Reshaping an antibody interface against pokeweed Lectin-C

The target is Lectin-C from Phytolacca americana: APVCGVRASGRVCPDGYCCSQWGYCGTTEEYCGKGCQSQCDYNRCGKEFGGKECHDELCCSQYGWCGNSDGHCGEGCQSQCSYWRCGKDFGGRLCTEDMCCSQYGWCGLTDDHCEDGCQSQCDLPT

The starting binder is an antibody Fv: VH: QVQLVQSGAEVKKPGASVKVSCKASGYSFTGYKIHWVRQAPGQGLEWMGYIYPSDGETKYNEKFRGKATMTSDTSASTAYMELSSLRSDDTAVYYCARKRPLQLGLGYWGQGTTVTVSS VL: DIVMTQSPSTLSASVGDRVTITCKASQDIWIALAWYQQKPGKAPKLLISDATTLQSGVPSRFSGSGSGTEFTLTISSLQPDDFATYFCQQAWEYPYTFGQGTKLEIK

In silico complex, binder last:
Amino acid sequence: APVCGVRASGRVCPDGYCCSQWGYCGTTEEYCGKGCQSQCDYNRCGKEFGGKECHDELCCSQYGWCGNSDGHCGEGCQSQCSYWRCGKDFGGRLCTEDMCCSQYGWCGLTDDHCEDGCQSQCDLPT
Amino acid sequence: QVQLVQSGAEVKKPGASVKVSCKASGYSFTGYKIHWVRQAPGQGLEWMGYIYPSDGETKYNEKFRGKATMTSDTSASTAYMELSSLRSDDTAVYYCARKRPLQLGLGYWGQGTTVTVSS
Amino acid sequence: DIVMTQSPSTLSASVGDRVTITCKASQDIWIALAWYQQKPGKAPKLLISDATTLQSGVPSRFSGSGSGTEFTLTISSLQPDDFATYFCQQAWEYPYTFGQGTKLEIK
């Protein structure tokens, strides 16, 4: 069932989340783009938005969207392009926030980051 | 890595004020809100409010509006909380905290500042 | 304000036991729920964020589940280090609110 927006009594998502046209909270274009019901500019950035830098040190894509995917942090990235990157292809960079470095050089805390092929910080501190 | 280091314990008389500091390191200070949480002796946790160093925005739990004032100094990467007109029931441990990246939980906490108000 | 109600308030258990702690929200909070462990004299330690996301440095015997209004924290095989007080916290809206706590004691 919807948790936000018109189908959910106009409720607004937590800080940093857009309410999609369908009443669900998220941060990607399907939530924050066309049909977005609330907090829709939270994930916008870059030259078209006054040079705004993304929350959570996210990369600003060439199209002015915040995110930590290759489409955001790679070619055309406008700002904060390496915070979420790590490992041998990035000068041996260690992730901040105690995050694991995946085999593909991405920082995160999922099994895909912390298990098979993890490059660094793979054993979480106790 | 990310650390939040708070100022030391304070003993105050009723009616005085106290300013607790929370120095941040290991991340971009303006990138995250600093939350303040209190814990009275033997009690649970109460969220007091936040300051967002990026623009100075604050939000207060209404219970603490007028009691607490939250500020920050970007050049020193330090957040402050001032408690005014102290009473004995303001005796508590006061924590600053910051959320985890891309998550809602408060993943980083200062060590706590004990404020004792006694006559 | 959203009221968070934990149960039980005190739980006695033995090393090796499976324990569960529940947290009920007074309204739908989606997955905006965090679990903390606190030992005497120490700051709370985040165990689980976003209802189910295990934090770095937290043993895999801890897990979280639920969404909406009912959430659980499970410790699959209790260890000596796990005797502490546990709090849930909603992060759906301000003011953030915590459950009253569950003290997990050795039996």

The site has two main patches. VL loops cover a largely nonpolar surface formed by the target's Val3, Pro14, Tyr17 and Cys25, bordered by Arg11 and Asp15. VH loops meet an acidic region around Asp56, Glu57 and Glu97. Binder residues carry a VH or VL label, and unlabelled residues belong to the target. Numbering is sequential along each chain.

All structures and binding outcomes here are computed, not measured. Each step makes replacements in the parent sequence, meaning the best design so far.

Step 1 is VL W30F, in CDR-L1, and the predicted grip on the target loosens. VL Trp30 lies against Pro14, Tyr17 and Cys25, whereas phenylalanine finds no lasting contact. The backbone hydrogen bond from VL Asp28 to Arg11 also goes. The smaller ring probably cannot span this patch, and tryptophan stays.

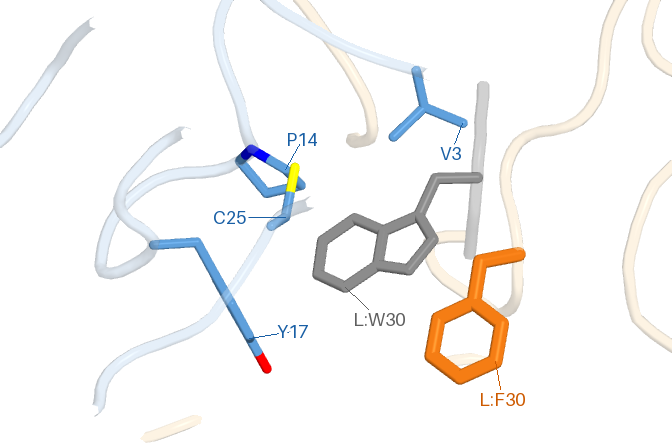
VL W30F near Val3, Pro14, Tyr17 and Cys25, with the old side chain gray, the new one orange and target residues blue. Throughout, dashed lines are the polar contacts of just the one model drawn; only those that persist from model to model count as bonds in the text.

Step 2 checks VL W92F, in CDR-L3, and in silico it looks like a slight upgrade. Phenylalanine keeps the tryptophan's contacts with Val3 and Pro14 but trades Cys13 and Cys25 for Arg11 and Val12. Next door, VL Glu93 gains a salt bridge to Arg11, so the smaller ring may let the loop settle toward that residue. This variant becomes the parent sequence.

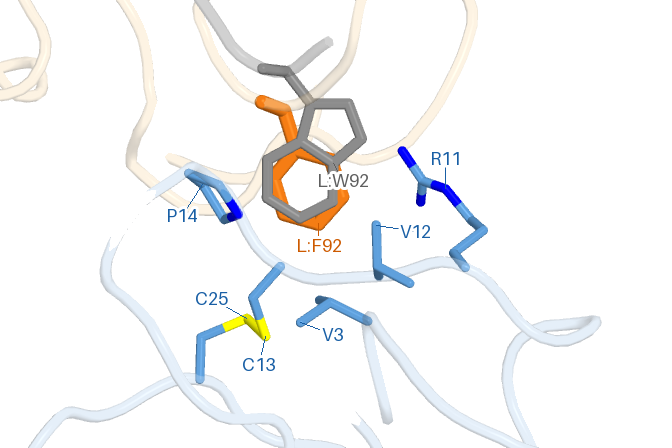
VL W92F among the target's Val3, Arg11, Val12, Cys13, Pro14 and Cys25.

With VH R100T/G105S, both in CDR-H3, predicted binding suffers slightly in step 3. VH Arg100 only grazes Asp56, Glu97 and Leu109, and threonine makes no regular contact. VH position 105 has no partner as either glycine or serine. VH Ser28 gains a hydrogen bond to Glu57, but VH Leu102 loses its backbone bond to Asp56, which may account for the dip. The parent sequence stands.

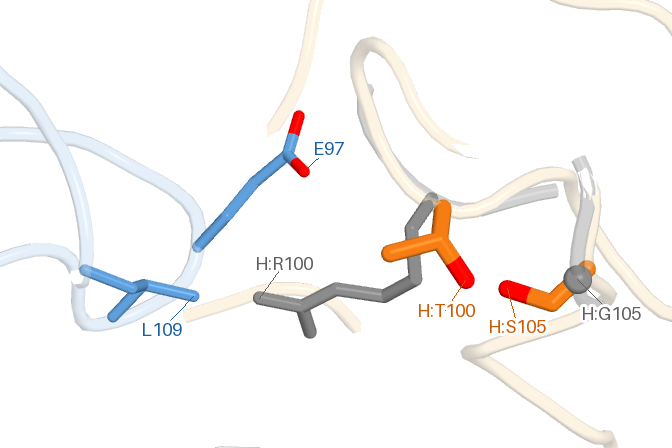
VH R100T/G105S with the target's Glu97 and Leu109.

In step 4, the binder with VH R100W/VL F92Y roughly matches the parent sequence in the prediction. VH Trp100 rests on Leu109, which the arginine only brushes, and the hydroxyl-bearing VL Tyr92 hydrogen-bonds to the backbone of Val3 and Val12. Meanwhile VH Leu102 loses its backbone bond to Asp56. Gains and losses may cancel, and neither replacement is kept.

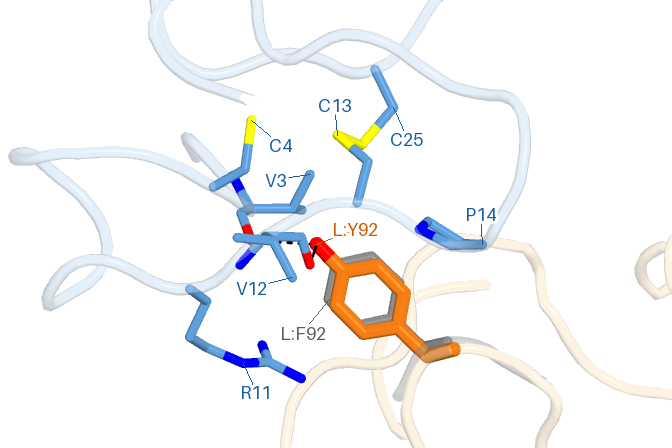
VL F92Y beside the target's Val3, Arg11, Val12 and Pro14.

Step 5 takes VH G105S alone, which leaves the modelled complex about as stable as before. Neither glycine nor serine engages the target, and the replacement is not adopted. This suggests that the small penalty in step 3 involves VH R100T.

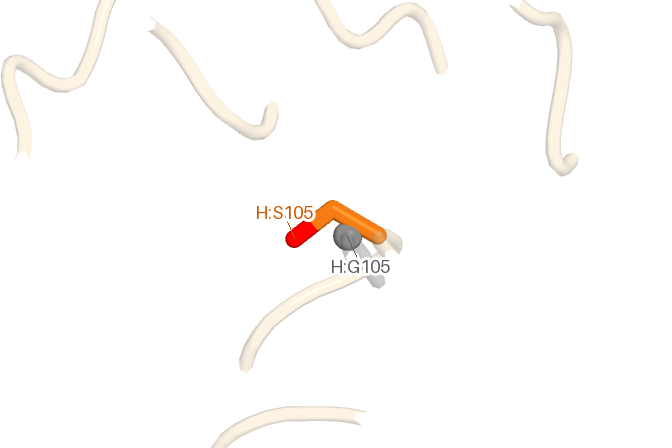
VH G105S, with no target residue close enough to draw.

Step 6 pairs VH L102E/VL Y94K, and the predicted grip neither tightens nor loosens. In CDR-H3, VH Leu102 sits against Asp56, Leu58 and Trp84, while glutamate only skims this acidic area, and the salt bridge from VH Lys99 to Asp56 disappears. In CDR-L3, VL Lys94 swaps the tyrosine's hydrogen bond and packing with Asp15 for a salt bridge. A favorable charge may be offsetting an unfavorable one. Both are set aside.

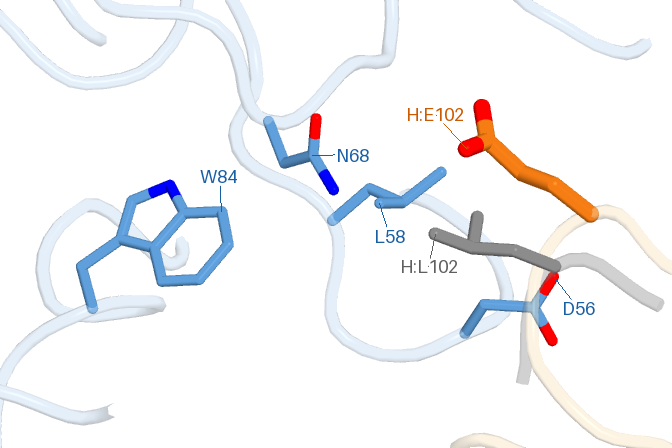
VH L102E with the target's Asp56, Leu58, Asn68 and Trp84.

Checked in silico, VH K99M/R100F looks like a downgrade in step 7. Methionine has roughly the reach of VH Lys99 but no charge, so the salt bridge to Asp56 is lost, and VH Phe100 finds nothing to hold. The bridge from VH Arg98 to Glu97 goes too. Removing adjacent positive charges from CDR-H3 plausibly weakens its fit to the acidic patch, though their shares cannot be separated. The pair is dropped.

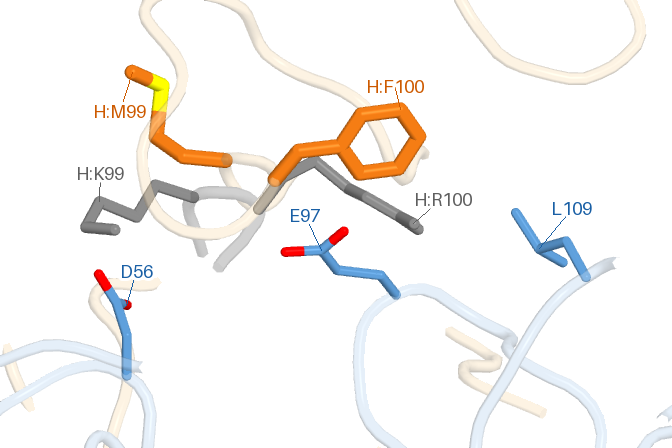
VH K99M/R100F near the target's Asp56, Glu97 and Leu109.

In step 8, the binder with VH L102W is predicted to match the parent sequence. Tryptophan covers Asp56, Leu58 and Trp84 as leucine does, but lacks the backbone hydrogen bond to Asp56. There seems to be room for a larger nonpolar side chain without any reward for it, so leucine remains.

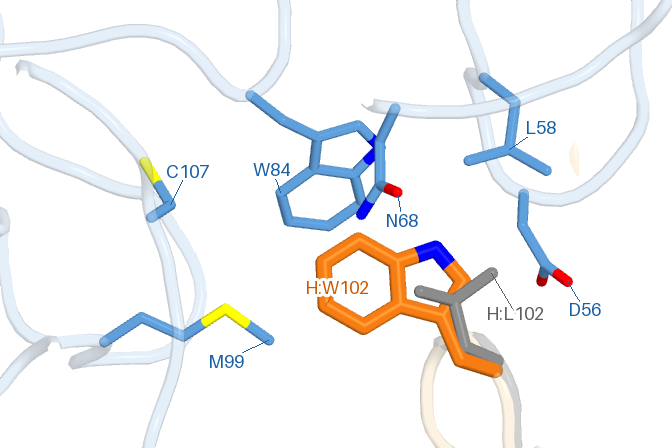
VH L102W among the target's Asp56, Leu58, Trp84 and Met99.

The outcome of step 9, VL F92Q, is a less stable modelled complex. Glutamine hydrogen-bonds to the Val12 backbone and still meets Pro14, but gives up the ring's packing against Val3, Arg11 and Val12. The salt bridge from VL Glu93 to Arg11 is also lost. A polar bond apparently cannot repay the missing aromatic surface, and phenylalanine is retained.

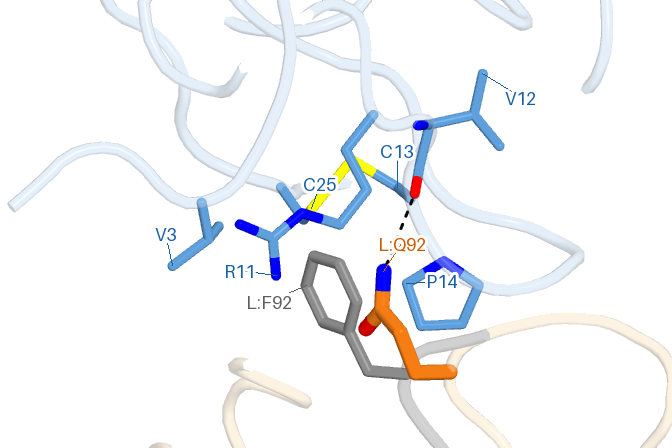
VL F92Q beside the target's Val3, Arg11, Val12 and Pro14.

In step 10, the predicted grip of the VL Q27D/A91I variant is essentially unchanged. In CDR-L1, VL Asp27 turns a glancing contact with Arg11 into packing and a salt bridge. In CDR-L3, VL Ile91 brushes Pro14 just as alanine does. Surface salt bridges often yield little because both charges must shed water, which may apply here. Neither replacement goes forward.

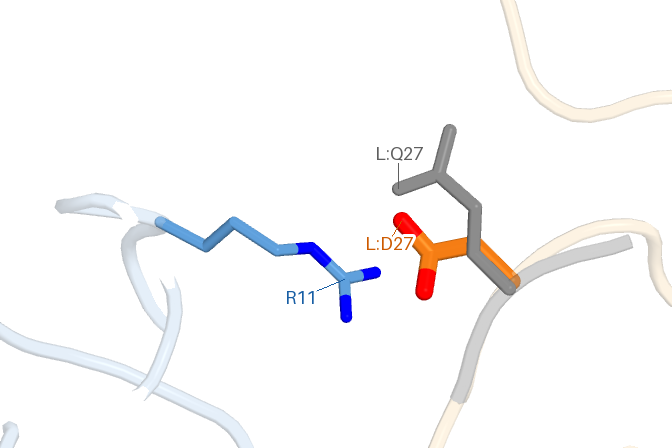
VL Q27D next to the target's Arg11.

Step 11 checks VL W30I/A32L, both in CDR-L1, and in silico it looks like a large downgrade. In the parent sequence, VL Trp30 covers Val3, Pro14, Tyr17 and Cys25, while VL Ala32 just reaches Pro14. The variant cannot be placed reliably on the target, so its contacts are unknown. Loss of the broad ring is a likely cause given step 1, though leucine could also crowd the site. The pair is discarded.

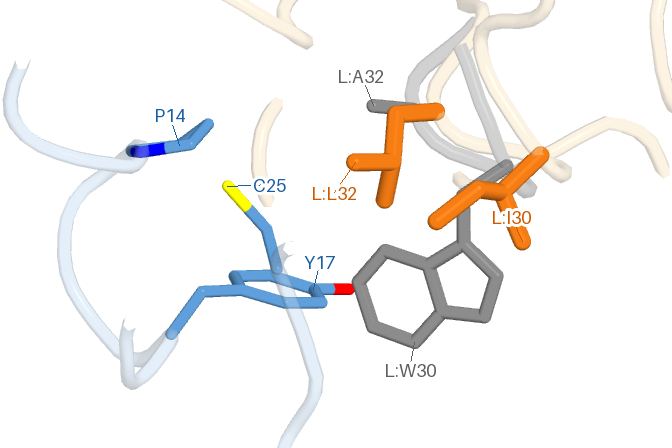
VL W30I/A32L near the target's Pro14, Tyr17 and Cys25, with the old binder laid onto the new pose.

As for VL A91M in step 12, predicted binding is unaffected. Methionine, like alanine and isoleucine, makes only marginal contact with Pro14. Extra length here appears to add no useful surface, and the parent sequence is unchanged.

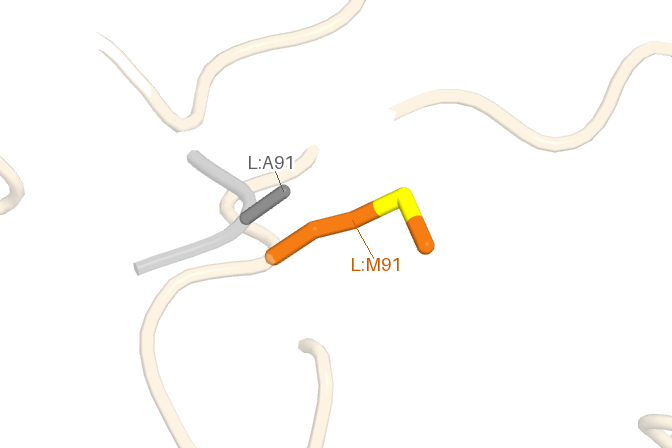
VL A91M, with no target residue near enough to show.

In step 13, the binder with VH S28I/VL L33V/VL A91Y is predicted to outbind the parent sequence slightly. In CDR-H1, VH Ile28 leans on Glu57, which serine hardly reaches; even a glutamate offers a short hydrocarbon stretch for packing. VL position 33, in CDR-L1, stays out of contact, and VL Tyr91 only grazes Pro14. VH Leu104 shifts from Tyr17 to Asp15. The isoleucine makes the clearest direct gain, but no single replacement can take the credit. All three enter the parent sequence.

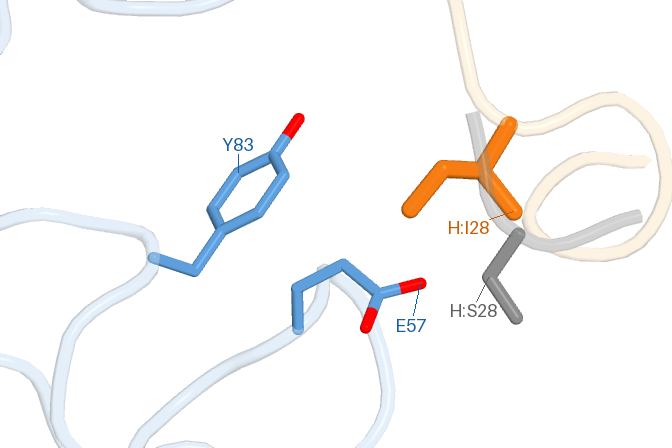
VH S28I with the target's Glu57 and Tyr83.

Step 14, VH Y32R/VH R100Y/VL F92Y, greatly destabilizes the modelled complex. In CDR-H1, VH Arg32 forms salt bridges with Asp56, Glu57 and Glu97, where tyrosine makes only light contact. VH Tyr100 has no partner, and VL Tyr92 again bonds to the backbone of Val3 and Val12. However, VH Lys99 loses Asp56, and VH Leu104 leaves Pro14 and Asp15. The arginine may displace CDR-H3 by competing for its acidic partners, although it is not tested alone. The set is rejected.

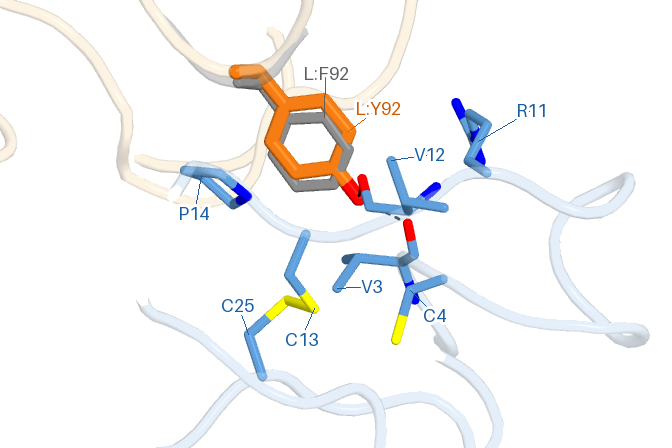
VL F92Y among the target's Val3, Arg11, Val12, Cys13 and Pro14.

With VH L104P in step 15, the predicted grip neither tightens nor loosens. Proline gives up this CDR-H3 leucine's packing against Pro14 and Asp15, while VH Ile28, VH Tyr32 and VH Tyr108 pick up contacts with Tyr83, Asp56 and Glu97, respectively. Either the leucine contributes little or those gains compensate. Proline is not adopted.

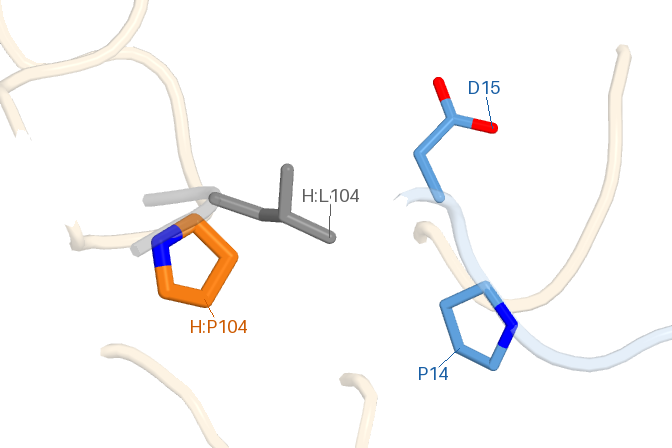
VH L104P beside the target's Pro14 and Asp15.

Checked in silico, VH R98Y/L104N looks like a wash in step 16. Tyrosine removes the salt bridge between VH Arg98, at the base of CDR-H3, and Glu97. VH Asn104 exchanges packing against Pro14 and Asp15 for a hydrogen bond to Tyr17, and VH Tyr32 engages Asp56 and Glu57. The Glu97 bridge therefore seems replaceable, but the parent sequence stays.

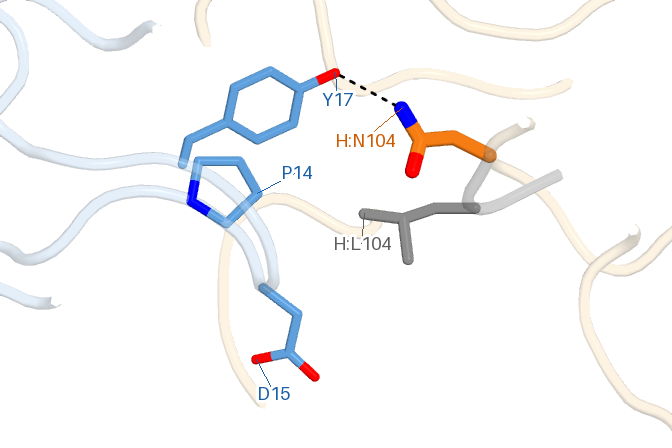
VH L104N with the target's Pro14, Asp15 and Tyr17.

Step 17 returns to VH R100T/G105S, and predicted binding improves. VH Arg100 by now only brushes Leu109, and neither new side chain holds the target. Elsewhere, the framework residue VH Gln1 gains packing and a backbone hydrogen bond with Gln121, and VH Tyr32 bonds to Glu57, while VH Arg98 loses Glu97 and VH Pro101 loses Trp84. These exchanges do not clearly explain the gain. The same pair is slightly harmful in step 3, so its effect appears to depend on the replacements from step 13, perhaps through the shape of CDR-H3. The pair joins the parent sequence.

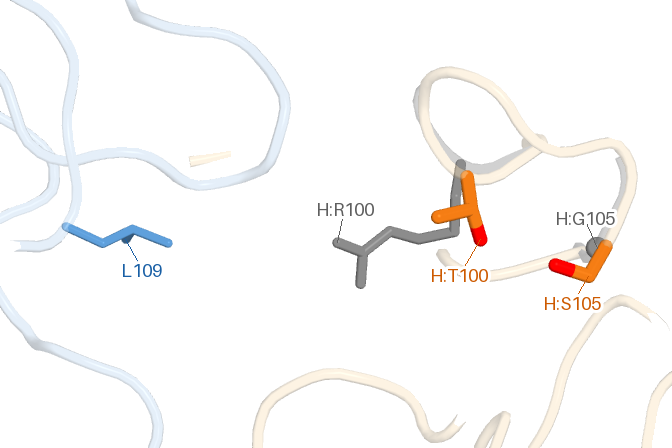
VH R100T/G105S near the target's Leu109.

In step 18, the binder with VH Y32R/VH P101F/VL F92W underperforms the parent sequence in the prediction. VH Arg32 again bridges to Asp56, Glu57 and Glu97. VH Phe101 extends the proline's contact with Glu97 to Asp56, Leu58, Trp84 and Met99, and VL Trp92 leaves Val3 but adds Val12, Cys13 and Cys25. Yet VH Leu102 loses its backbone bond to Asp56. Removing proline may loosen CDR-H3, and the tryptophan reverses step 2, but the cause is not isolated. None is kept.

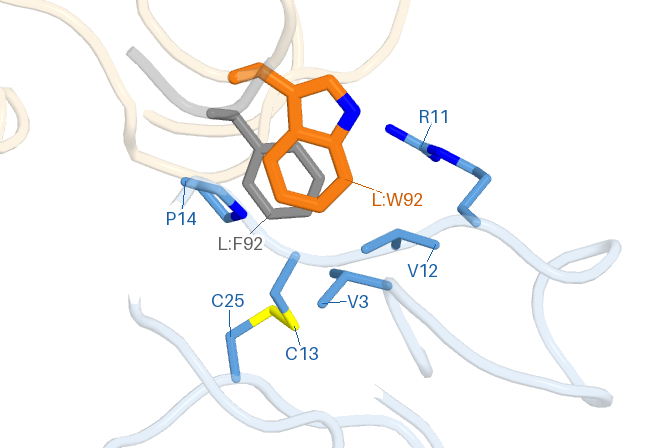
VL F92W beside the target's Arg11, Val12, Cys13, Pro14 and Cys25.

The outcome of step 19, VH I28H/L102K, is a slightly less stable modelled complex. VH His28 keeps the contact with Glu57 and adds packing and a hydrogen bond with Gln80. VH Lys102 forms a salt bridge with Glu97 but surrenders the leucine's packing against Asp56 and Leu58. VH Pro101 also loses Glu97, and VH Gln1 loses Gln121. The new polar contacts seem not to cover these losses, and the parent sequence stands.

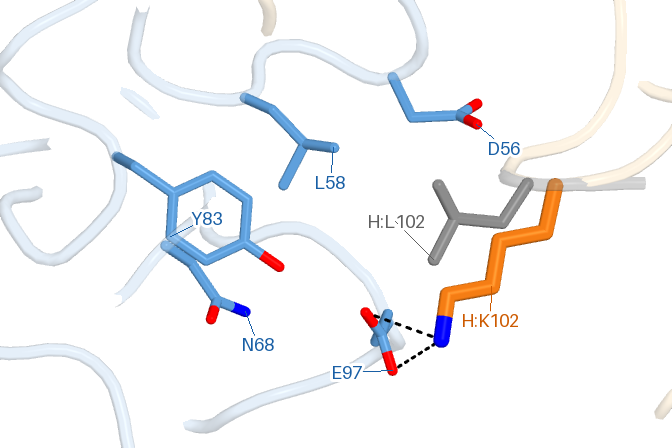
VH L102K with the target's Asp56, Leu58 and Glu97.

The best design overall comes from step 17 and carries VH S28I/R100T/G105S with VL L33V/A91Y/W92F. It is predicted to bind far better than the starting Fv, and its interface is modelled with confidence.

Its sequence is: VH: QVQLVQSGAEVKKPGASVKVSCKASGYIFTGYKIHWVRQAPGQGLEWMGYIYPSDGETKYNEKFRGKATMTSDTSASTAYMELSSLRSDDTAVYYCARKTPLQLSLGYWGQGTTVTVSS VL: DIVMTQSPSTLSASVGDRVTITCKASQDIWIAVAWYQQKPGKAPKLLISDATTLQSGVPSRFSGSGSGTEFTLTISSLQPDDFATYFCQQYFEYPYTFGQGTKLEIK

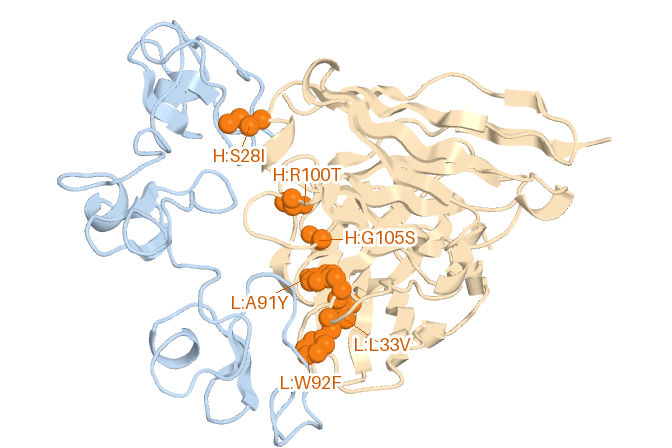
The whole final complex, with the target pale blue, the binder pale orange and side chains that differ from the start as orange spheres.

On the patch around Pro14, the predictions favor aromatic side chains of particular sizes: a broad tryptophan at VL position 30 and a more compact phenylalanine at VL position 92. Shrinking the former or putting glutamine at the latter is disfavored. At the rim, VH Lys33 and VL Tyr94 hold Asp15, and the backbone of VL Asp28 bonds to Arg11.

On the acidic patch, the favored arrangement pairs VH Lys99 with Asp56, supported by VH Tyr32, VH Pro101 and a nonpolar residue at VH position 102, where leucine suffices. VH Ile28 against Glu57 and the small polar VH Thr100 and VH Ser105 are favored in the combinations that introduce them. VL position 91 and VH positions 98 and 104 appear tolerant of change.

The predictions do not favor adding charge simply because the target offers a partner. Both variants with arginine at VH position 32 fare worse despite their new salt bridges, as does, slightly, the one with lysine at VH position 102. What they favor is keeping the aromatic cover over Pro14 together with the hold of CDR-H3 on Asp56.